# Mutations in a nanobody directed at XisI

The target is the XisI protein from Cyanobacteriota.

Target sequence: MDSLDNYYEVIKSILVEYAKLPYAHGKLERKLVIGEDRRNYVLLTVGELKGKRVHSCIVHLEVVGDKIWIHEDGLEDGITDDLLRAGIPQNKIVLGFYLPHIRRYTEFAVN

Starting nanobody, numbered sequentially rather than by an antibody scheme: EVQLVESGGGLVQAGGSLRLSCVASGITLDSPLMAWYRQPPGNERDWVATILSDFTNYADSVKGRFTVSRDNAKNTLYLQMNSLEPEDTATYYCWDKDEDIWGQGTLVTVSS

The predicted pose of the binder on its target:
Amino acid sequence: MDSLDNYYEVIKSILVEYAKLPYAHGKLERKLVIGEDRRNYVLLTVGELKGKRVHSCIVHLEVVGDKIWIHEDGLEDGITDDLLRAGIPQNKIVLGFYLPHIRRYTEFAVN
Amino acid sequence: EVQLVESGGGLVQAGGSLRLSCVASGITLDSPLMAWYRQPPGNERDWVATILSDFTNYADSVKGRFTVSRDNAKNTLYLQMNSLEPEDTATYYCWDKDEDIWGQGTLVTVSS
Repeated sequence: MDSLDNYYEVIKSILVEYAKLPYAHGKLERKLVIGEDRRNYVLLTVGELKGKRVHSCIVHLEVVGDKIWIHEDGLEDGITDDLLRAGIPQNKIVLGFYLPHIRRYTEFAVN
Repeated sequence: EVQLVESGGGLVQAGGSLRLSCVASGITLDSPLMAWYRQPPGNERDWVATILSDFTNYADSVKGRFTVSRDNAKNTLYLQMNSLEPEDTATYYCWDKDEDIWGQGTLVTVSS
């Protein structure tokens, strides 16, 4: 299994479990959207809360080359630990929500 | 009280097999992500294997020799270790995502 297929199984499995979590209030649900090329993964919150429409991104991961870019991570504990514990090496994760000069001070890849 | 307890470690000859168990108490074992780690003597804790719902993933050094599985009815995570090598000598720990806890570890010693 090449790295893209392995990343797909890992990322999908993690995000499917988050998508199953119930919301306590309102008419909210989570939607997982996976690009056909298996490179973009988006977990959305959609629905209605207190009479207002909700449509927002919780998590956006993108596989670029041999690395997983985290463009958005709104999970309470973050998604990086989930990736590490699923066997994704630290040097294959990029915190895309930071500017490059900030990434140098993290334990993860710069690019 | 929520606990993970590893067992099944011991002394085994190279080429042998062991099955480790990690029994959960105080919770139902239905975490979507659980893992095995090991800490060789004098070294850092290394990732070994993960079960993520129905998907499993393994470190390159153990792929093809180790198998992770779980039995939710018995509240137990397993690590079947075959074709053991002296380099597999370590204390083995299980970890659970939902509670973010580790067990106390079980020692595996593989003699040549």

None of these binders was made or tested; all structures and binding effects are predictions.

## Trial 1: L52Y and W95L

The binder's Leu52, in CDR2, rests against target Val10, Ser13 and Ile14, and its Trp95, in CDR3, against target Arg85. Together, L52Y and W95L are predicted to be highly unfavorable for binding, so the starting design stays. No reliable complex emerges. Tyrosine may crowd the target helix, or leucine may cover too little of the arginine.

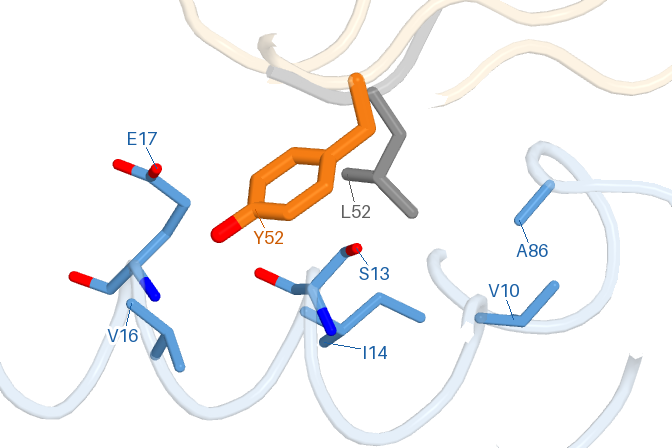
L52Y overlaid on the earlier pose, with the old side chain gray, the new one orange, and target residues including Val10, Ser13 and Ile14 blue. These views use one predicted model apiece and draw its polar contacts as dashes; a bond that most other predictions lack is treated as absent in the text.

## Trial 2: W95D and K97A

Binder Trp95 touches target Arg85, while binder Lys97 hydrogen-bonds to target Tyr18 and forms a salt bridge with Asp82. The W95D/K97A variant is predicted to perform far worse than the starting design. It cannot be placed confidently, perhaps because CDR3 loses packing and turns more negative beside an acidic patch.

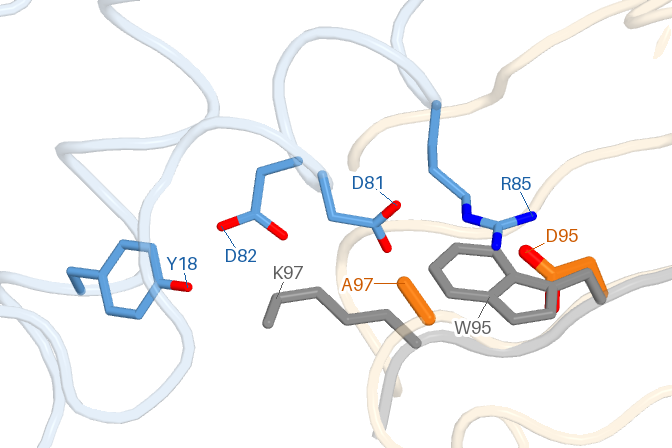
W95D and K97A on the earlier pose, with target Tyr18, Asp81, Asp82 and Arg85.

## Trial 3: T50I and L52N

Binder Thr50 hydrogen-bonds to the backbone of target Arg85 and touches Arg85 and Ala86; binder Leu52 meets target Val10, Ser13 and Ile14. Owing to T50I and L52N, the modelled complex weakens sharply. Its geometry is uncertain, but isoleucine lacks threonine's hydroxyl, and asparagine probably suits a largely nonpolar patch poorly.

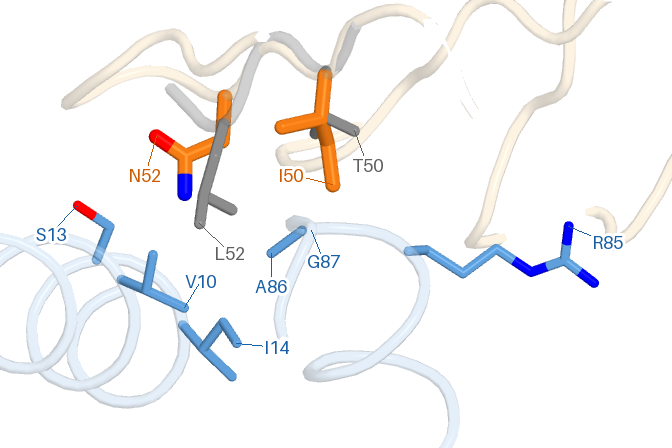
T50I and L52N on the earlier pose, near target Val10, Ile14, Arg85 and Ala86.

## Trial 4: P32N and K97N

The binder's Pro32, in CDR1, lies against target Glu17, and its Lys97 links target Tyr18 and Asp82. With P32N and K97N, binding is expected to fall far below that of the starting design. No dependable contacts can be assigned. Losing proline may loosen the loop, and neutral asparagine cannot replace lysine's salt bridge.

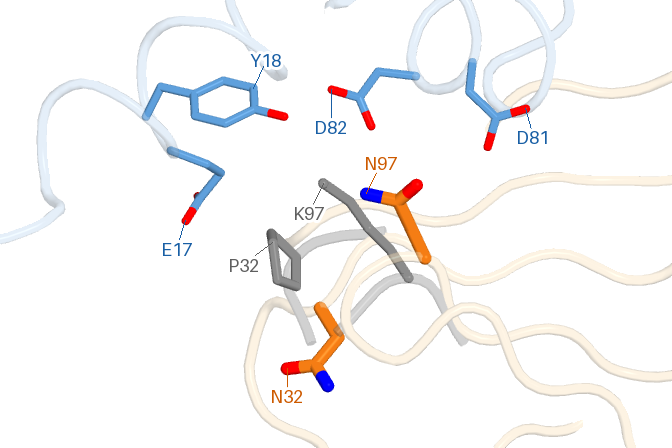
P32N and K97N on the earlier pose, near target Glu17, Tyr18 and Asp82.

## Trial 5: P32K and L52Q

These mutations replace the binder's proline beside target Glu17 and its leucine on target Val10, Ser13 and Ile14. The variant is predicted to bind much less tightly than the starting design. Lysine could in principle pair with the glutamate, but no credible pose results, possibly because loop rigidity and nonpolar packing matter more.

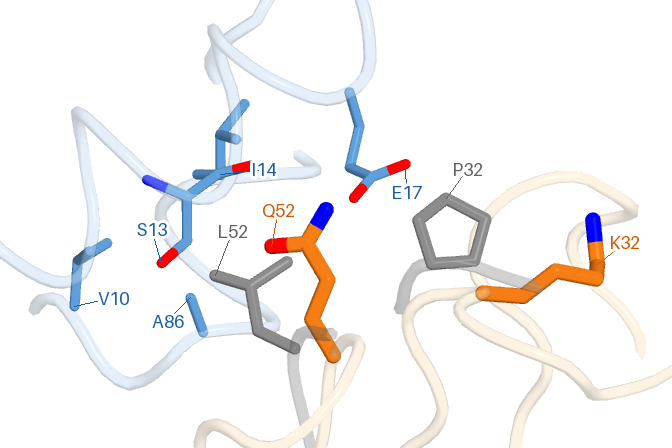
P32K and L52Q on the earlier pose, near target Ser13, Ile14 and Glu17.

## Trial 6: L33E and L52A

Binder Leu33 touches target Asp82, and binder Leu52 covers the helix around target Ser13. In the calculations, L33E with L52A greatly weakens binding. The binder's position is unresolved. Glutamate would plausibly repel the aspartate, while alanine may be too short to reach the helix.

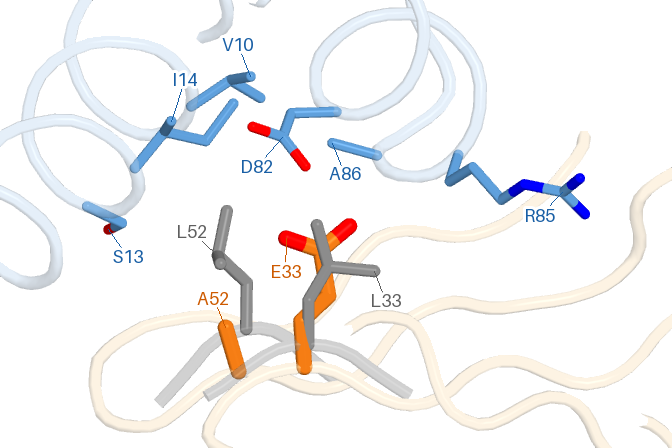
L33E and L52A on the earlier pose, near target Ser13, Ile14 and Asp82.

## Trial 7: L33Y and K97F

Binder Leu33 and Lys97 both contact target Asp82, and the lysine also bonds to target Tyr18. L33Y with K97F is predicted to be strongly unfavorable. No trustworthy arrangement is found. Phenylalanine can make neither of lysine's polar interactions, and tyrosine's hydroxyl may be hard to accommodate.

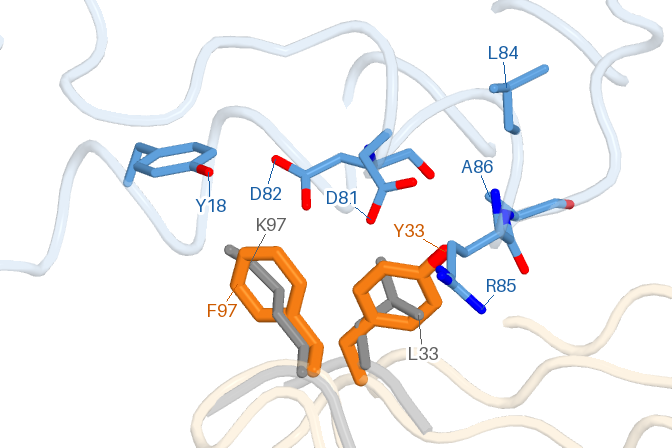
L33Y and K97F on the earlier pose, near target Tyr18, Asp82 and Arg85.

## Trial 8: T28L and L29F

Thr28 and Leu29, in the binder's CDR1, make no lasting contact with the target. The T28L/L29F variant performs far worse in prediction than the starting design. It has no reliable pose, and the contacts do not explain the loss; an altered loop shape is one possibility.

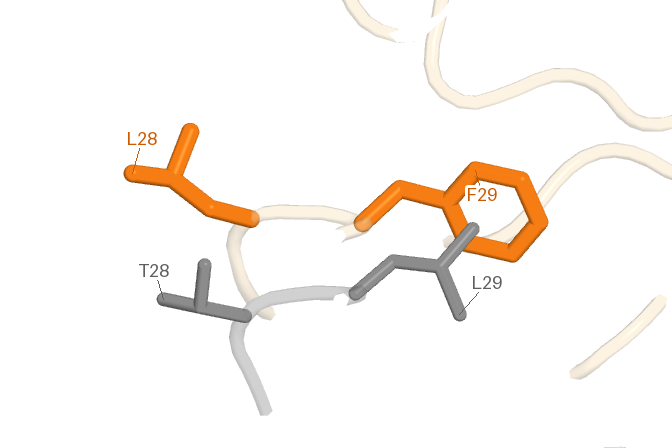
T28L and L29F, with no target residue near enough to draw.

## Trial 9: L33K and W95D

Binder Leu33 and Trp95 lie against target Asp82 and Arg85, respectively. With L33K and W95D, the predicted complex becomes much weaker. Although the new charges look complementary, no convincing interface forms. They may cost more to remove from water than their pairing repays.

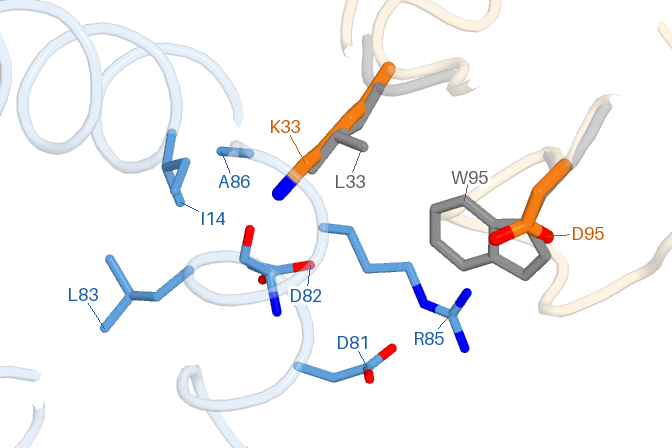
L33K and W95D on the earlier pose, near target Asp81, Asp82 and Arg85.

## Trial 10: L52G and F55W

Binder Phe55 touches target Glu9 and Val10, next to the helical patch under binder Leu52. Once L52G and F55W are introduced, binding is expected to drop steeply. The new contacts are uncertain. Glycine removes a packing side chain, and the larger tryptophan may not fit in a way that compensates.

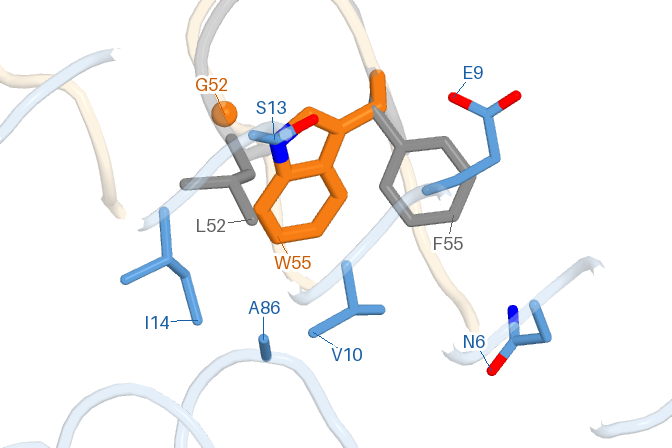
L52G and F55W on the earlier pose, near target Glu9, Val10, Ser13 and Ile14.

## Trial 11: T28E and K97L

Binder Thr28 has no regular target partner, whereas binder Lys97 engages target Tyr18 and Asp82. The T28E/K97L variant is predicted to bind far less tightly than the starting design. It finds no clear placement. Loss of the lysine's charged tip is a likely cause, although that change is never tried alone.

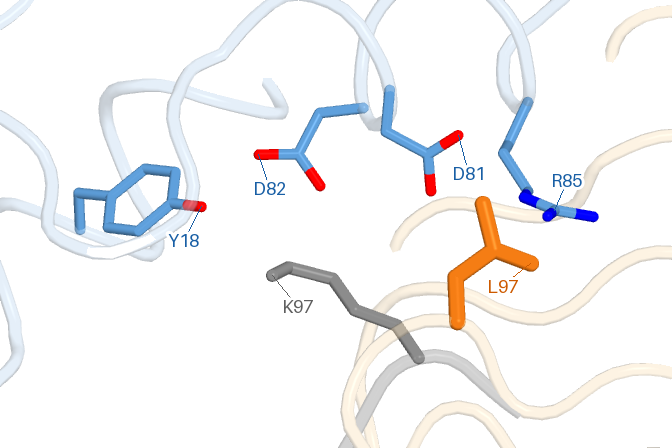
K97L on the earlier pose, near target Tyr18, Asp81 and Asp82.

## Trial 12: T50W and W95Y

Binder Thr50 and Trp95 both touch target Arg85, with the threonine also bonding to its backbone. T50W with W95Y is computed to weaken binding severely, leaving the starting design as the best design so far. The complex is poorly defined. Tryptophan may overfill the threonine's space, and tyrosine offers the arginine a smaller ring.

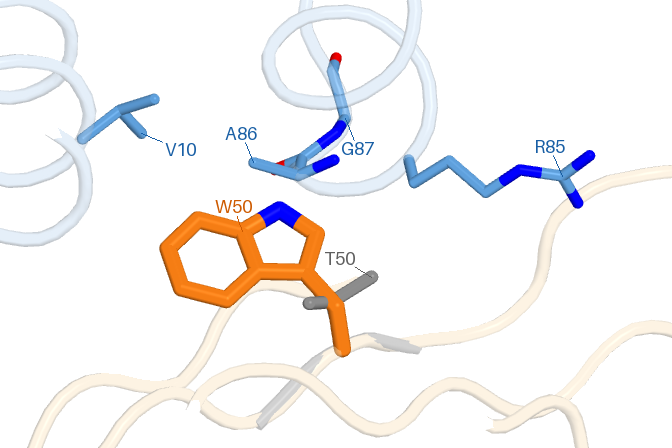
T50W on the earlier pose, near target Arg85, Ala86 and Gly87.

## Trial 13: L29F and L33F

Binder Leu29 has no consistent target contact, and binder Leu33 touches target Asp82. L29F with L33F is predicted to be highly favorable, and both mutations are carried forward.

Binder Phe33 spans target Asp82, Arg85 and Ala86, while binder Phe29 still lacks a steady partner. Elsewhere, binder Phe55 gains contact with target Ser13, and binder Thr50 loses its packing against target Arg85 but keeps the hydrogen bond. A broad ring without a hydroxyl may cover this helix especially well, though a contribution from L29F cannot be excluded.

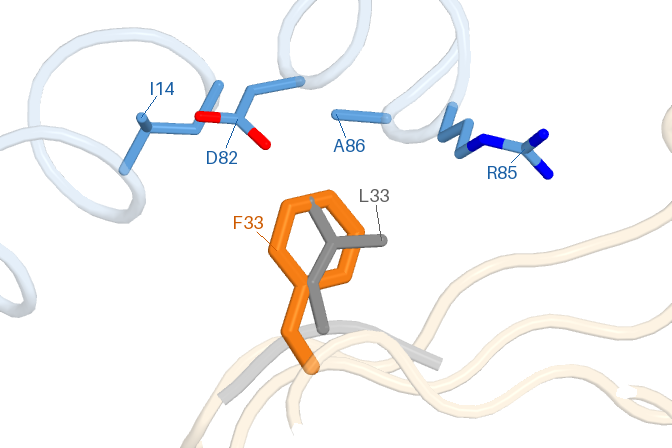
L33F with target Ile14, Asp82, Arg85 and Ala86.

## Trial 14: L52V and N57R

In the updated binder, Leu52 touches target Ser13 and Ile14, and binder Asn57 hydrogen-bonds to the backbone of target Ala86. The L52V/N57R variant is predicted to fare far worse than the best design so far and is set aside. Its pose is unreliable. Valine may be too short for the packing, or arginine too long for the backbone bond.

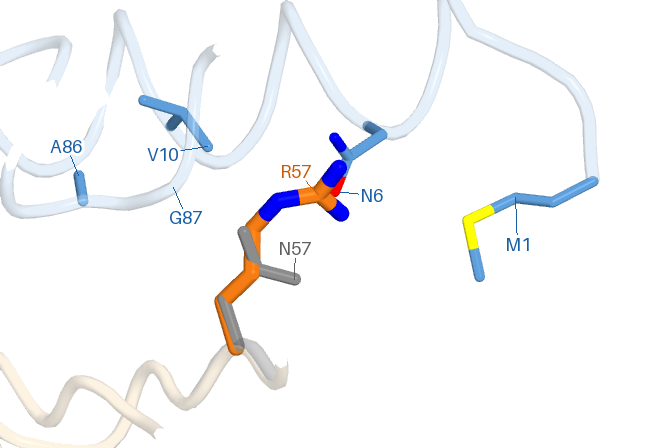
N57R on the earlier pose, near target Asn6, Ala86 and Gly87.

## Trial 15: M34Q and L52I

Binder Met34 makes no persistent target contact; binder Leu52 meets target Ser13 and Ile14. Owing to M34Q and L52I, the modelled complex strengthens, and this becomes the best design so far.

Binder Gln34 likewise has no steady partner, and binder Ile52 touches only target Ser13. The binder's Phe33 loses contact with target Ala86, and its Asp100 comes near the like-charged target Asp81. These contacts do not explain the gain, which might arise from the shape of the binder's loops.

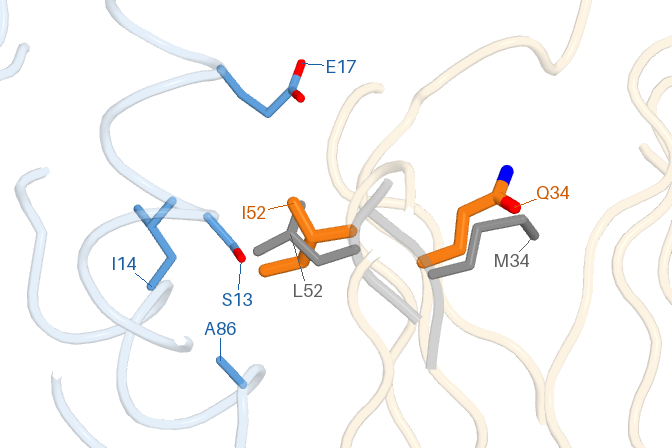
M34Q and L52I with target Ser13, Ile14, Glu17 and Ala86.

## Trial 16: P32F and T50I

Binder Pro32 rests on target Glu17; binder Thr50 touches target Ala86 and bonds to the backbone of Arg85. With P32F and T50I, binding is expected to decrease greatly relative to the best design so far, and neither is kept. No secure pose emerges. As before, losing the rigid proline or the small hydroxyl-bearing threonine may be responsible.

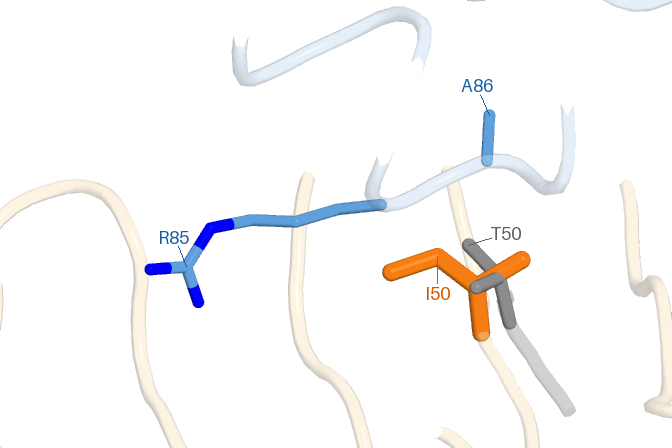
T50I with target Arg85 and Ala86.

## Trial 17: I52L and S53G

Binder Ile52 touches target Ser13, and binder Ser53 hydrogen-bonds to target Glu17. The I52L/S53G variant is predicted to bind less tightly than the best design so far and is dropped. Leucine regains contact with target Ile14, but glycine holds nothing steadily. The lost hydrogen bond or added flexibility may be the cause, though the return to leucine could also contribute.

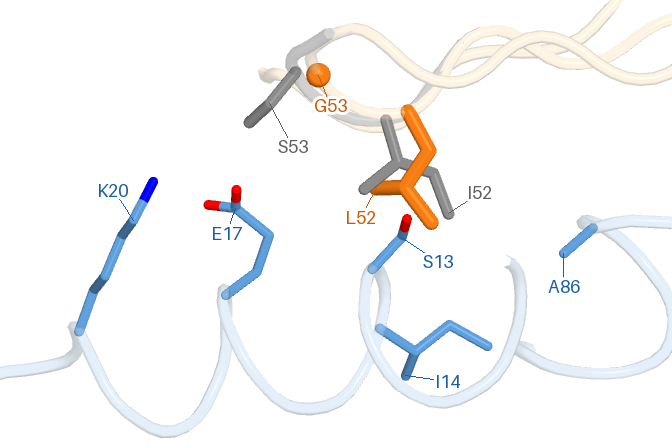
I52L and S53G near target Ser13, Ile14 and Glu17.

## The final design

The best design overall comes from trial 15. It carries L29F, L33F, M34Q and L52I and is predicted to bind far better than the starting design, through a confidently modelled interface.

Final sequence: EVQLVESGGGLVQAGGSLRLSCVASGITFDSPFQAWYRQPPGNERDWVATIISDFTNYADSVKGRFTVSRDNAKNTLYLQMNSLEPEDTATYYCWDKDEDIWGQGTLVTVSS

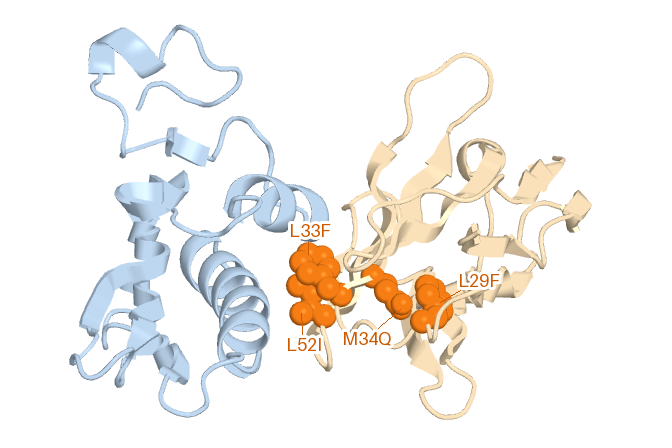
The final complex, with the target pale blue, the binder pale orange, and side chains that differ from the start as orange spheres.

## What XisI wants from a binder

Around target Asp82 and Arg85, the predictions favor aromatic cover from binder Phe33, Trp95 and Trp102. Hydrogen bonds surround this packing: binder Tyr37 bonds to target Arg85, binder Trp47 and Thr50 to that residue's backbone, and binder Asn57 to the backbone of target Ala86. Binder position 97 favors lysine, whose long, positive side chain reaches both target Tyr18 and Asp82.

Along the target helix from Glu9 to Glu17, the favored binder has a rigid Pro32, isoleucine or leucine at 52, a hydrogen-bonding Ser53 and an aromatic Phe55.

The predictions disfavor binders with a charge or tyrosine at 33, bulkier residues at 50, smaller, polar or aromatic residues at 52, or replacements of Pro32, Trp95 or Lys97. Because every trial pairs two mutations, each of these single-position preferences remains an inference.